# Designing an antibody Fv against an mRNA interferase

The target is an mRNA interferase from Bdellovibrionota, or possibly one domain of it.

Target sequence: MLRGEVWSVALNPTKGSEQEGLRPAVIVSPDSMNKALDTKVVVPLTSKIKKWPSRVNTDFKNSKGQAMCEQIRTVSSKRLVKNLGILSDGEVVEVLSVLHALYGQP

The binder is an antibody Fv, with each chain numbered sequentially rather than by an antibody scheme.

Starting design: VH: QVQLKQSGAELVRPGASVKLSCKASGYPIDLILINWLKKRPGQGLEWIARIAPLRDAIYYNENFKDKATLTAEKSSSNVYMQLSSLTSEDSAVYFCARPGQGRELGGSSDINVWGTGTTVTVSS VL: DIVMTQSQKFMSTSGGDRVSITCKTSQNNGLFLAWFQQKPGQSPKLLIYSADDRFTGVSDRFTGSGSGTEFIFTISYAQSEDLADYFCHQIKGDFLTFGAGTKLELK

A model of the two together, with the target as the first chain:
């Protein structure tokens, strides 16, 4: 389970309308964390395009969509059901750049 | 926000090599994606290569694999492109460019931050 | 490999008219296509991204439309400052592709 991999993830609903069942998500936690801990940090993918600054356009397996950086969350590795593939280096870096802008700037 | 600073114009002889620089100061090194592009008068833009220093990954346009070599110096936030075996067809303006940061990304891949370009002239 | 075709190499304007430039792609791009402007001696400038989103500070005279394999860039009222080269662009994976460009000239 490495950064940039896209997995089918069992996302439990919290309060609100966030997904039930399996959703694709990209691992964004650093590989040192991924190897040392059971917990992974993921960003869900969607086919529903929104023109929001927190969205990163993706082309995963020839399927146009977006990474939803505003819906970043932690999950146990038990919730990572199936490896679906990997995002390009460009897509991973852009996801990290948006996360940096959302959380890492004063 | 962050600007790309390119090295100055180059006048070179056929058969020589030249090394162009692009500095991306004020931006975290692991979040840099630098693209190099070629523009000749009366022609379109040609993408040469992309470097992603996070994983030391470099992607070349097949037409430039034997012409261009990209390197990065992470400590100084510099990216370099060396052009080898220069001919008159290599005379062009060379740009470095990267995706924006923060709210200005607009999508994965839009290169909206451009250097000012470096003119390379290969004399006869 | 993706091929991006701008069928018109040149277009002319008398000023104040509507100008449209078409970009056709060899693969279905969905909504992920960008338009750039480049004036002589300047760096390219991003005008439109994601097919129809204007980049920050770009005039509302510039619009993008289309999806799939056919995209259109439109200048609603062409002005002298709009005389430039216009390129469509996309990325697939870590590889970039540009159209050959369309030069907008004064008639």
């Amino acid at each position: 389970m490495l950064r940039g991999e896209v997995w089918s993830v069992a996302l439990n609903p919290t309060k609100g309308s966030e997904q039930e069942g399996l959703r694709p998500a990209v691992i964004v936690s650093p590989d040192s964390m991924n190897k040392a801990l059971d917990t992974k940090v993921v960003v869900p993918l969607t086919s529903k395009i929104k023109k929001w600054p927190s969205r990163v356009n993706t082309d995963f397996k020839n399927s146009k969509g977006q990474a939803m950086c505003e819906q970043i969350r932690t999950v146990s590795s038990k919730r990572l059901v199936k490896n679906l593939g990997i995002l390009s280096d460009g897509e991973v870096v852009e996801v990290l750049s948006v996360l940096h802008a959302l959380y890492g700037q004063p | 926000q962050v600007q790309l600073k390119q090295s100055g114009a180059e006048l070179v002889r056929p058969g020589a090599s030249v090394k162009l620089s692009c500095k991306a100061s004020g931006y975290p090194i692991d979040l840099i994606l630098i693209n190099w592009l070629k523009k000749r008068p009366g022609q379109g833009l040609e993408w040469i290569a992309r470097i992603a220093p996070l994983r030391d990954a470099i992607y070349y346009n097949e037409n430039f694999k034997d012409k261009a070599t990209l390197t990065a110096e992470k400590s100084s936030s510099n990216v370099y492109m060396q052009l080898s075996s220069l001919t008159s067809e290599d005379s062009a303006v060379y740009f470095c460019a990267r995706p924006g940061q923060g709210r200005e990304l607009g999508g994965s891949s839009d290169i909206n931050v451009w250097g000012t370009g470096t003119t390379v002239t290969v004399s006869s | 490999d993706i091929v991006m075709t701008q069928s018109q190499k040149f277009m002319s304007t008398s000023g104040g008219d509507r100008v449209s430039i078409t970009c056709k792609t060899s693969q279905n791009n969905g909504l992920f296509l960008a338009w750039f402007q480049q004036k002589p001696g300047q760096s390219p400038k991003l005008l439109i991204y994601s097919a129809d989103d204007r980049f920050t500070g770009v005039s509302d005279r510039f619009t993008g439309s289309g999806s799939g394999t056919e995209f259109i860039f439109t200048i609603s009222y062409a002005q002298s400052e709009d005389l430039a080269d216009y390129f469509c662009h996309q990325i697939k994976g870590d590889f970039l592709t540009f159209g050959a460009g369309t030069k907008l000239e004064l008639k």

The target's site has a helical stretch from D89 to A101, strand residues N57 to D59, K64 and G65, and loop residues including R3, I49 and K51. At the start, the heavy chain lies mainly along the helix, while the light chain covers the strands and K51 and also reaches D89.

All structures and binding effects here are a model's predictions, not measurements. Each mutant is built on and compared with the working design, the best so far.

## 1. Heavy-chain R55E/light-chain F32T

Heavy-chain R55 forms a salt bridge with target D89 and hydrogen-bonds to the backbone of target R3. Light-chain F32 rests against target N57 and K64.

The mutant is predicted to bind far worse, and the model cannot place it reliably. Glutamate may repel D89, and threonine offers less surface than an aromatic ring, but the two effects cannot be separated.

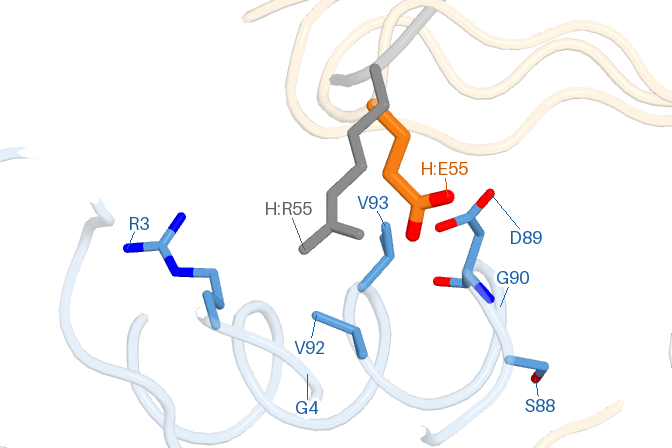
Heavy-chain R55E, overlaid on the earlier pose near target R3 and D89, with the old side chain gray, the new one orange and target residues blue. Here and below, any dashes link polar atoms that lie close in one sampled model; the text counts only contacts that most of the models share.

## 2. Heavy-chain S108L/light-chain D53Y

Heavy-chain S108 grazes target N57, while light-chain D53 lies against target K51 and pairs with its charge.

This pair is predicted to be very harmful. Leucine meets target G90 and E94, and tyrosine still touches K51 but cannot form a salt bridge. The lost charge pair, a greasy group beside an acid, or both could be responsible.

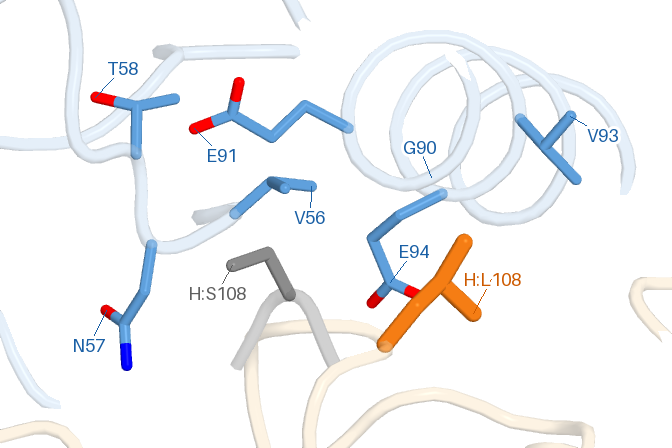
Heavy-chain S108L near target N57, G90 and E94.

## 3. Light-chain G30N

Light-chain G30, in CDR-L1, makes only marginal contact with target K64.

The mutant outperforms the starting design in silico and becomes the working design. Asparagine hydrogen-bonds to K64. Neighboring light-chain L31 gains packing against target N57 and K64 and a backbone hydrogen bond to N57, although light-chain K92 loses its packing against target D59. A polar side chain here probably helps seat the whole loop.

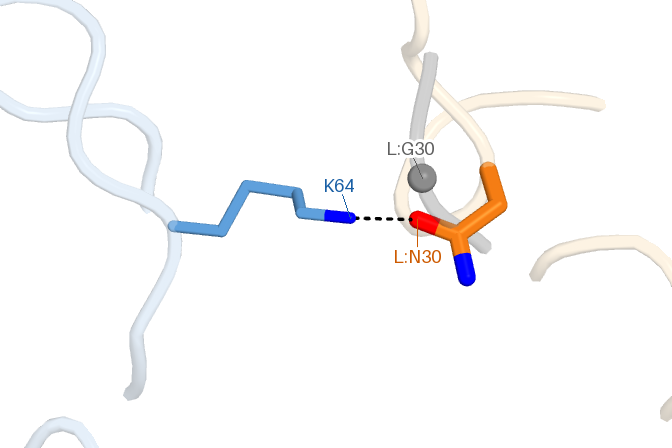
Light-chain G30N beside target K64, with the old binder overlaid on the new pose.

## 4. Light-chain N28Q

In the same loop, light-chain N28 brushes target K64.

Predicted binding is about the same, so asparagine stays. Glutamine finds no lasting contact, suggesting that a longer amide has little to offer here.

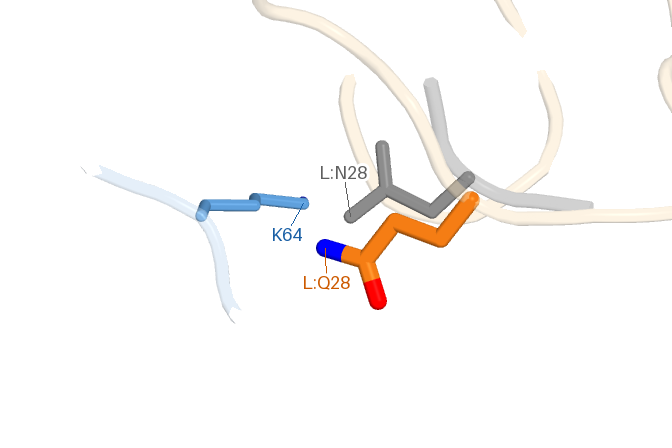
Light-chain N28Q near target K64.

## 5. Heavy-chain R103L/G106N

Both positions lie in CDR-H3, and neither holds a steady target contact in the working design.

The replacements are predicted to be harmless, but bring no gain and are not kept. Leucine settles against target P53, A101 and L102, while asparagine finds no regular partner.

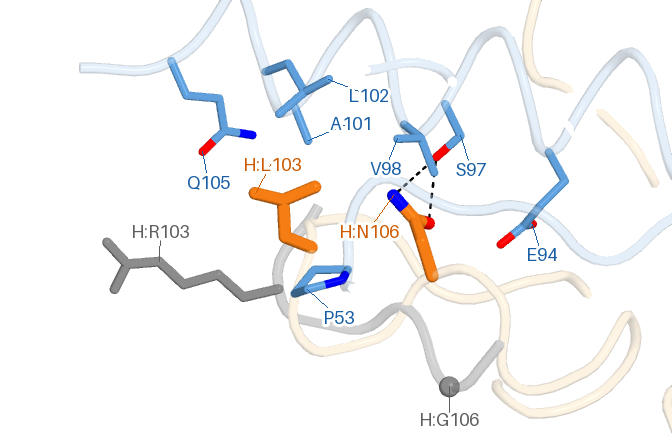
Heavy-chain R103L/G106N near target P53, V98, A101 and L102.

## 6. Heavy-chain R103L

Now heavy-chain R103, which lacks a consistent partner, is replaced alone.

The mutant is expected to bind about as well as the working design, which stands. Leucine again meets target P53, A101 and L102. That nonpolar patch suits it chemically, yet added contact need not improve a prediction.

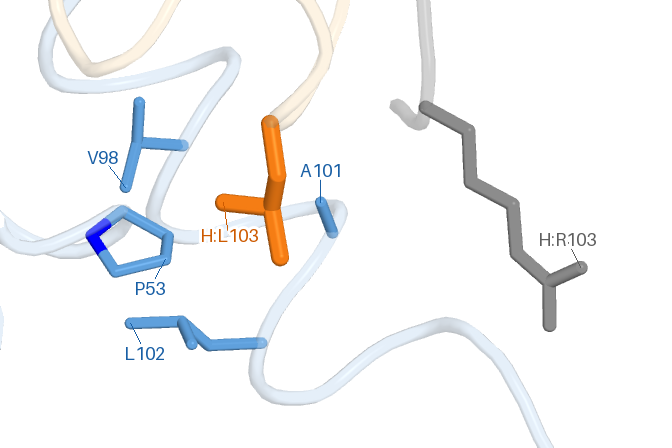
Heavy-chain R103L near target P53, A101 and L102, with the old binder overlaid on the new pose.

## 7. Light-chain L31F

Light-chain L31 sits against target I49, N57 and K64, with its backbone hydrogen-bonded to N57.

In silico the mutant draws level, and leucine is retained. Phenylalanine touches the same three residues plus target G65, but the backbone bond disappears, as does light-chain D53's packing against target K51. Gains and losses may cancel.

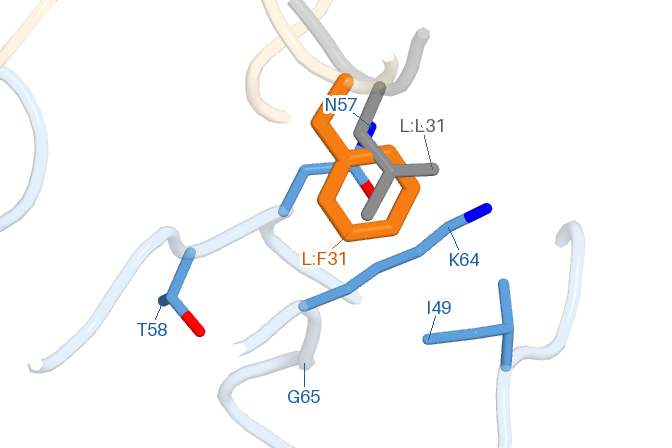
Light-chain L31F among target I49, N57, K64 and G65.

## 8. Heavy-chain P28I/R103I

Heavy-chain P28, in CDR-H1, only skims target H100, and heavy-chain R103 has no steady contact.

This mutant is expected to be a stronger binder, and both replacements enter the working design. I28 packs against H100, while I103 has no lasting partner. Heavy-chain P53 now meets target V93, although heavy-chain L31 leaves H100 and heavy-chain R55 loses its bond to target R3. Better coverage of the histidine ring is a plausible reason, but neither replacement is tested alone.

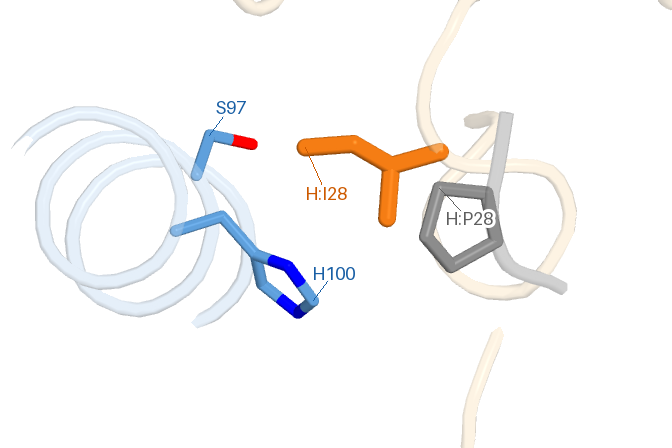
Heavy-chain P28I near target S97 and H100.

## 9. Heavy-chain Y59N

Heavy-chain Y59, in CDR-H2, both lies against target D89 and hydrogen-bonds to it.

The mutant is predicted to bind worse and is dropped. Asparagine holds no contact, and the pose shifts: heavy-chain A57 replaces heavy-chain A52 against D89, and heavy-chain P53 leaves target V93. Asparagine can donate a hydrogen bond but probably lacks tyrosine's reach.

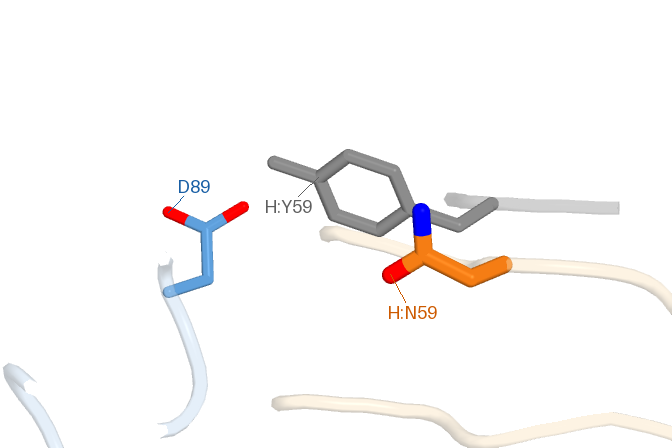
Heavy-chain Y59N near target D89.

## 10. Heavy-chain L54I/G106N

Heavy-chain L54 rests on target R3, while heavy-chain G106 has no regular partner.

The pair underperforms in silico and is discarded. Isoleucine touches target R3 and D89, asparagine reaches target V98, and heavy-chain P53 loses target V93. Since G106N made no evident difference earlier, suspicion falls on isoleucine, whose branching near the backbone may disturb CDR-H2. This mutant does not isolate it.

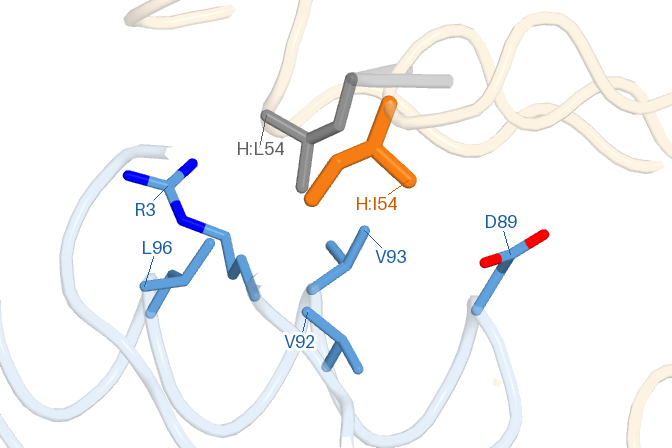
Heavy-chain L54I near target R3, D89 and V93.

## 11. Heavy-chain R50S

Heavy-chain R50, at the base of CDR-H2, has just a glancing contact with target G90.

The mutant is expected to be a much weaker binder, with no dependable pose, so arginine stays. Such a small contact does not explain the loss. Arginine may support the surrounding loops or offset the negative charge near target D89.

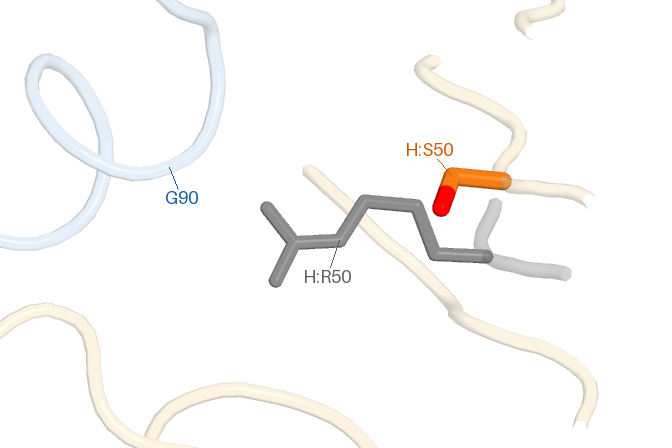
Heavy-chain R50S near target G90.

## 12. Light-chain F55Y

Light-chain F55, in CDR-L2, makes no steady contact with the target.

The replacement is predicted to be neutral and is not adopted. Tyrosine makes no contact either, so its hydroxyl is presumably too distant to matter.

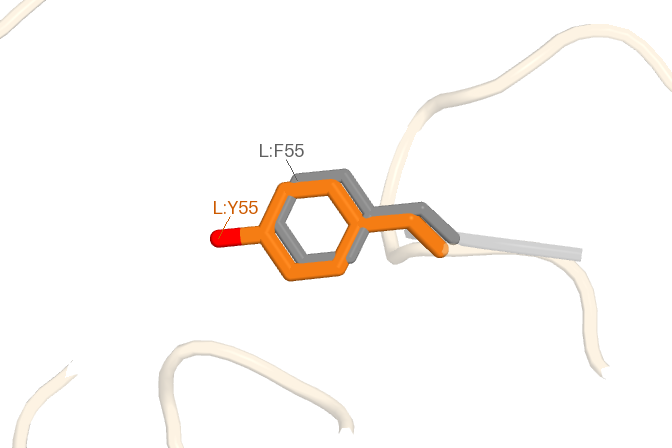
Light-chain F55Y, with no target residue close enough to draw.

## 13. Heavy-chain P53A

Heavy-chain P53, in CDR-H2, sits against target V93.

Predicted binding hardly changes, and proline remains. Alanine loses the contact, but heavy-chain L31 takes over at V93 and heavy-chain R55 bonds to the backbone of target L87. Neighbors seem able to compensate.

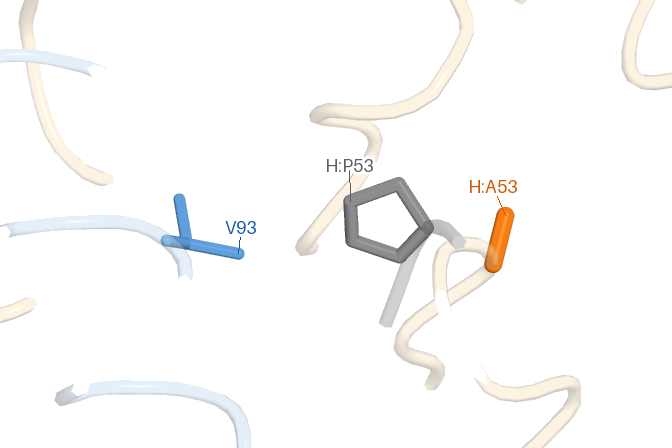
Heavy-chain P53A near target V93.

## 14. Light-chain L31F/F32Y

Light-chain L31 covers target I49, N57 and K64 and makes its backbone bond to N57. Light-chain F32 lies along target N57, T58 and D59.

Together the replacements are predicted to be harmful, and neither is kept. F31 adds target G65 but loses the backbone bond. Y32 hydrogen-bonds to target E91 and the N57 backbone. Meanwhile, light-chain N28 loses a backbone bond to K64, and light-chain D52 its salt bridge with target K51. Two larger side chains may unsettle the light chain's fit.

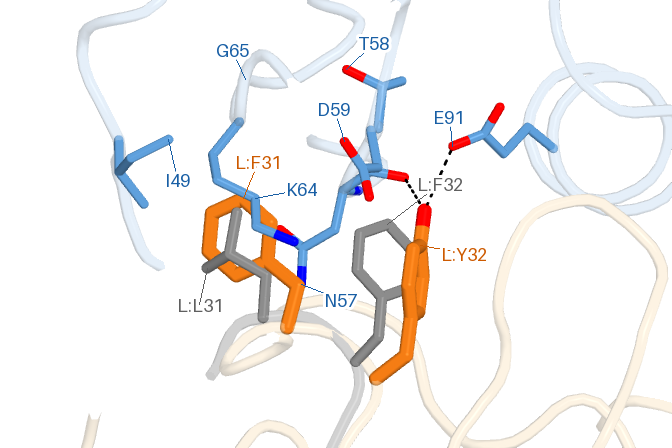
Light-chain L31F/F32Y near target I49, N57, D59, K64 and E91.

## 15. Heavy-chain I103L/G106N

Neither heavy-chain I103 nor G106 keeps a steady hold on the target.

The mutant matches the working design in silico without displacing it. Leucine has no lasting contact, and asparagine touches target V98. These CDR-H3 positions appear tolerant, which again points toward L54I as the liability in mutant 10.

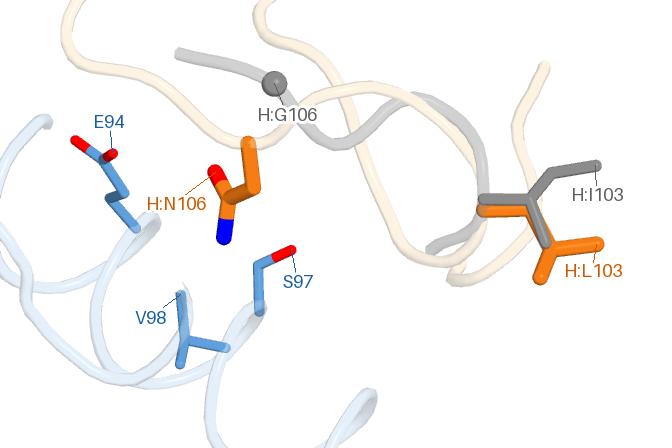
Heavy-chain I103L/G106N near target E94, S97 and V98, with the old binder overlaid on the new pose.

## 16. Light-chain D52P

Light-chain D52, in CDR-L2, forms a salt bridge with target K51.

A weaker binder is expected, so aspartate stays. Proline makes no steady contact. Losing the charge pair is the simplest explanation, though proline could also distort the loop.

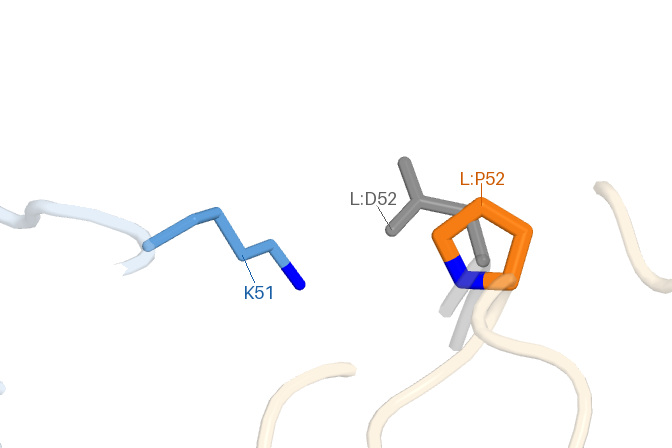
Light-chain D52P near target K51.

## 17. Light-chain F32Y

Light-chain F32, lying along target N57, T58 and D59, is now replaced alone.

The mutant is predicted to bind worse and is set aside. Tyrosine again hydrogen-bonds to target E91 and the N57 backbone, but contact with T58 is lost, along with light-chain N28's backbone bond to target K64. The hydroxyl may pull CDR-L1 out of position, and this replacement could account for the decline in mutant 14.

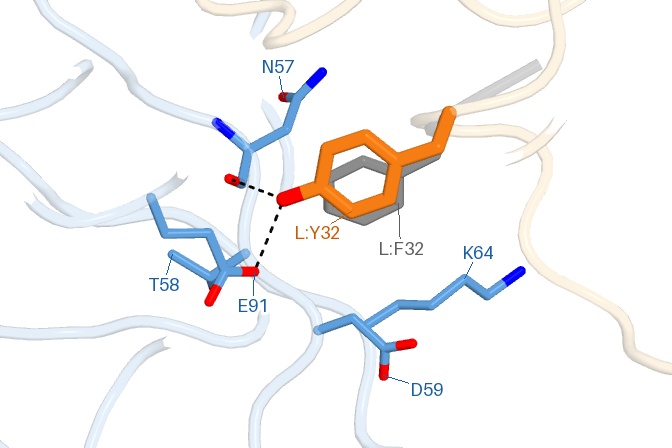
Light-chain F32Y near target N57, T58, D59, K64 and E91.

## The final design

The best design is mutant 8, which carries light-chain G30N and heavy-chain P28I/R103I. It is predicted to bind far better than the starting design, and its interface is modelled with confidence.

Final design: VH: QVQLKQSGAELVRPGASVKLSCKASGYIIDLILINWLKKRPGQGLEWIARIAPLRDAIYYNENFKDKATLTAEKSSSNVYMQLSSLTSEDSAVYFCARPGQGIELGGSSDINVWGTGTTVTVSS VL: DIVMTQSQKFMSTSGGDRVSITCKTSQNNNLFLAWFQQKPGQSPKLLIYSADDRFTGVSDRFTGSGSGTEFIFTISYAQSEDLADYFCHQIKGDFLTFGAGTKLELK

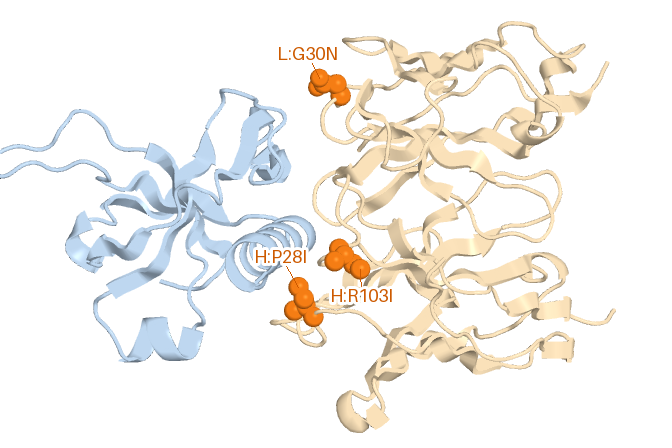
The final complex, with the target pale blue, the binder pale orange and side chains that differ from the start as orange spheres.

## What this target wants

On the helical side, the predictions favor long polar partners for target D89: heavy-chain Y59 for packing and a hydrogen bond, and probably heavy-chain R55 for a salt bridge. They also favor keeping heavy-chain R50, despite its minimal contact. Nonpolar heavy-chain L31 and I28 cover target L96 and H100, though I28 shares its credit with I103.

On the strand side, they favor asparagine at light-chain 30, a nonpolar residue at 31 and phenylalanine at 32, holding CDR-L1 against target N57 to D59 and K64. Target K51 is best met by acids, at light-chain 52 and probably 53.

The predictions argue against shortening heavy-chain R50 or Y59, removing charge pairs, or adding a hydroxyl to light-chain F32, and less certainly against isoleucine at heavy-chain 54. Extra contacts from heavy-chain 103 and 106 bring no clear predicted benefit. A new contact seems most useful when the surrounding interactions hold or improve with it.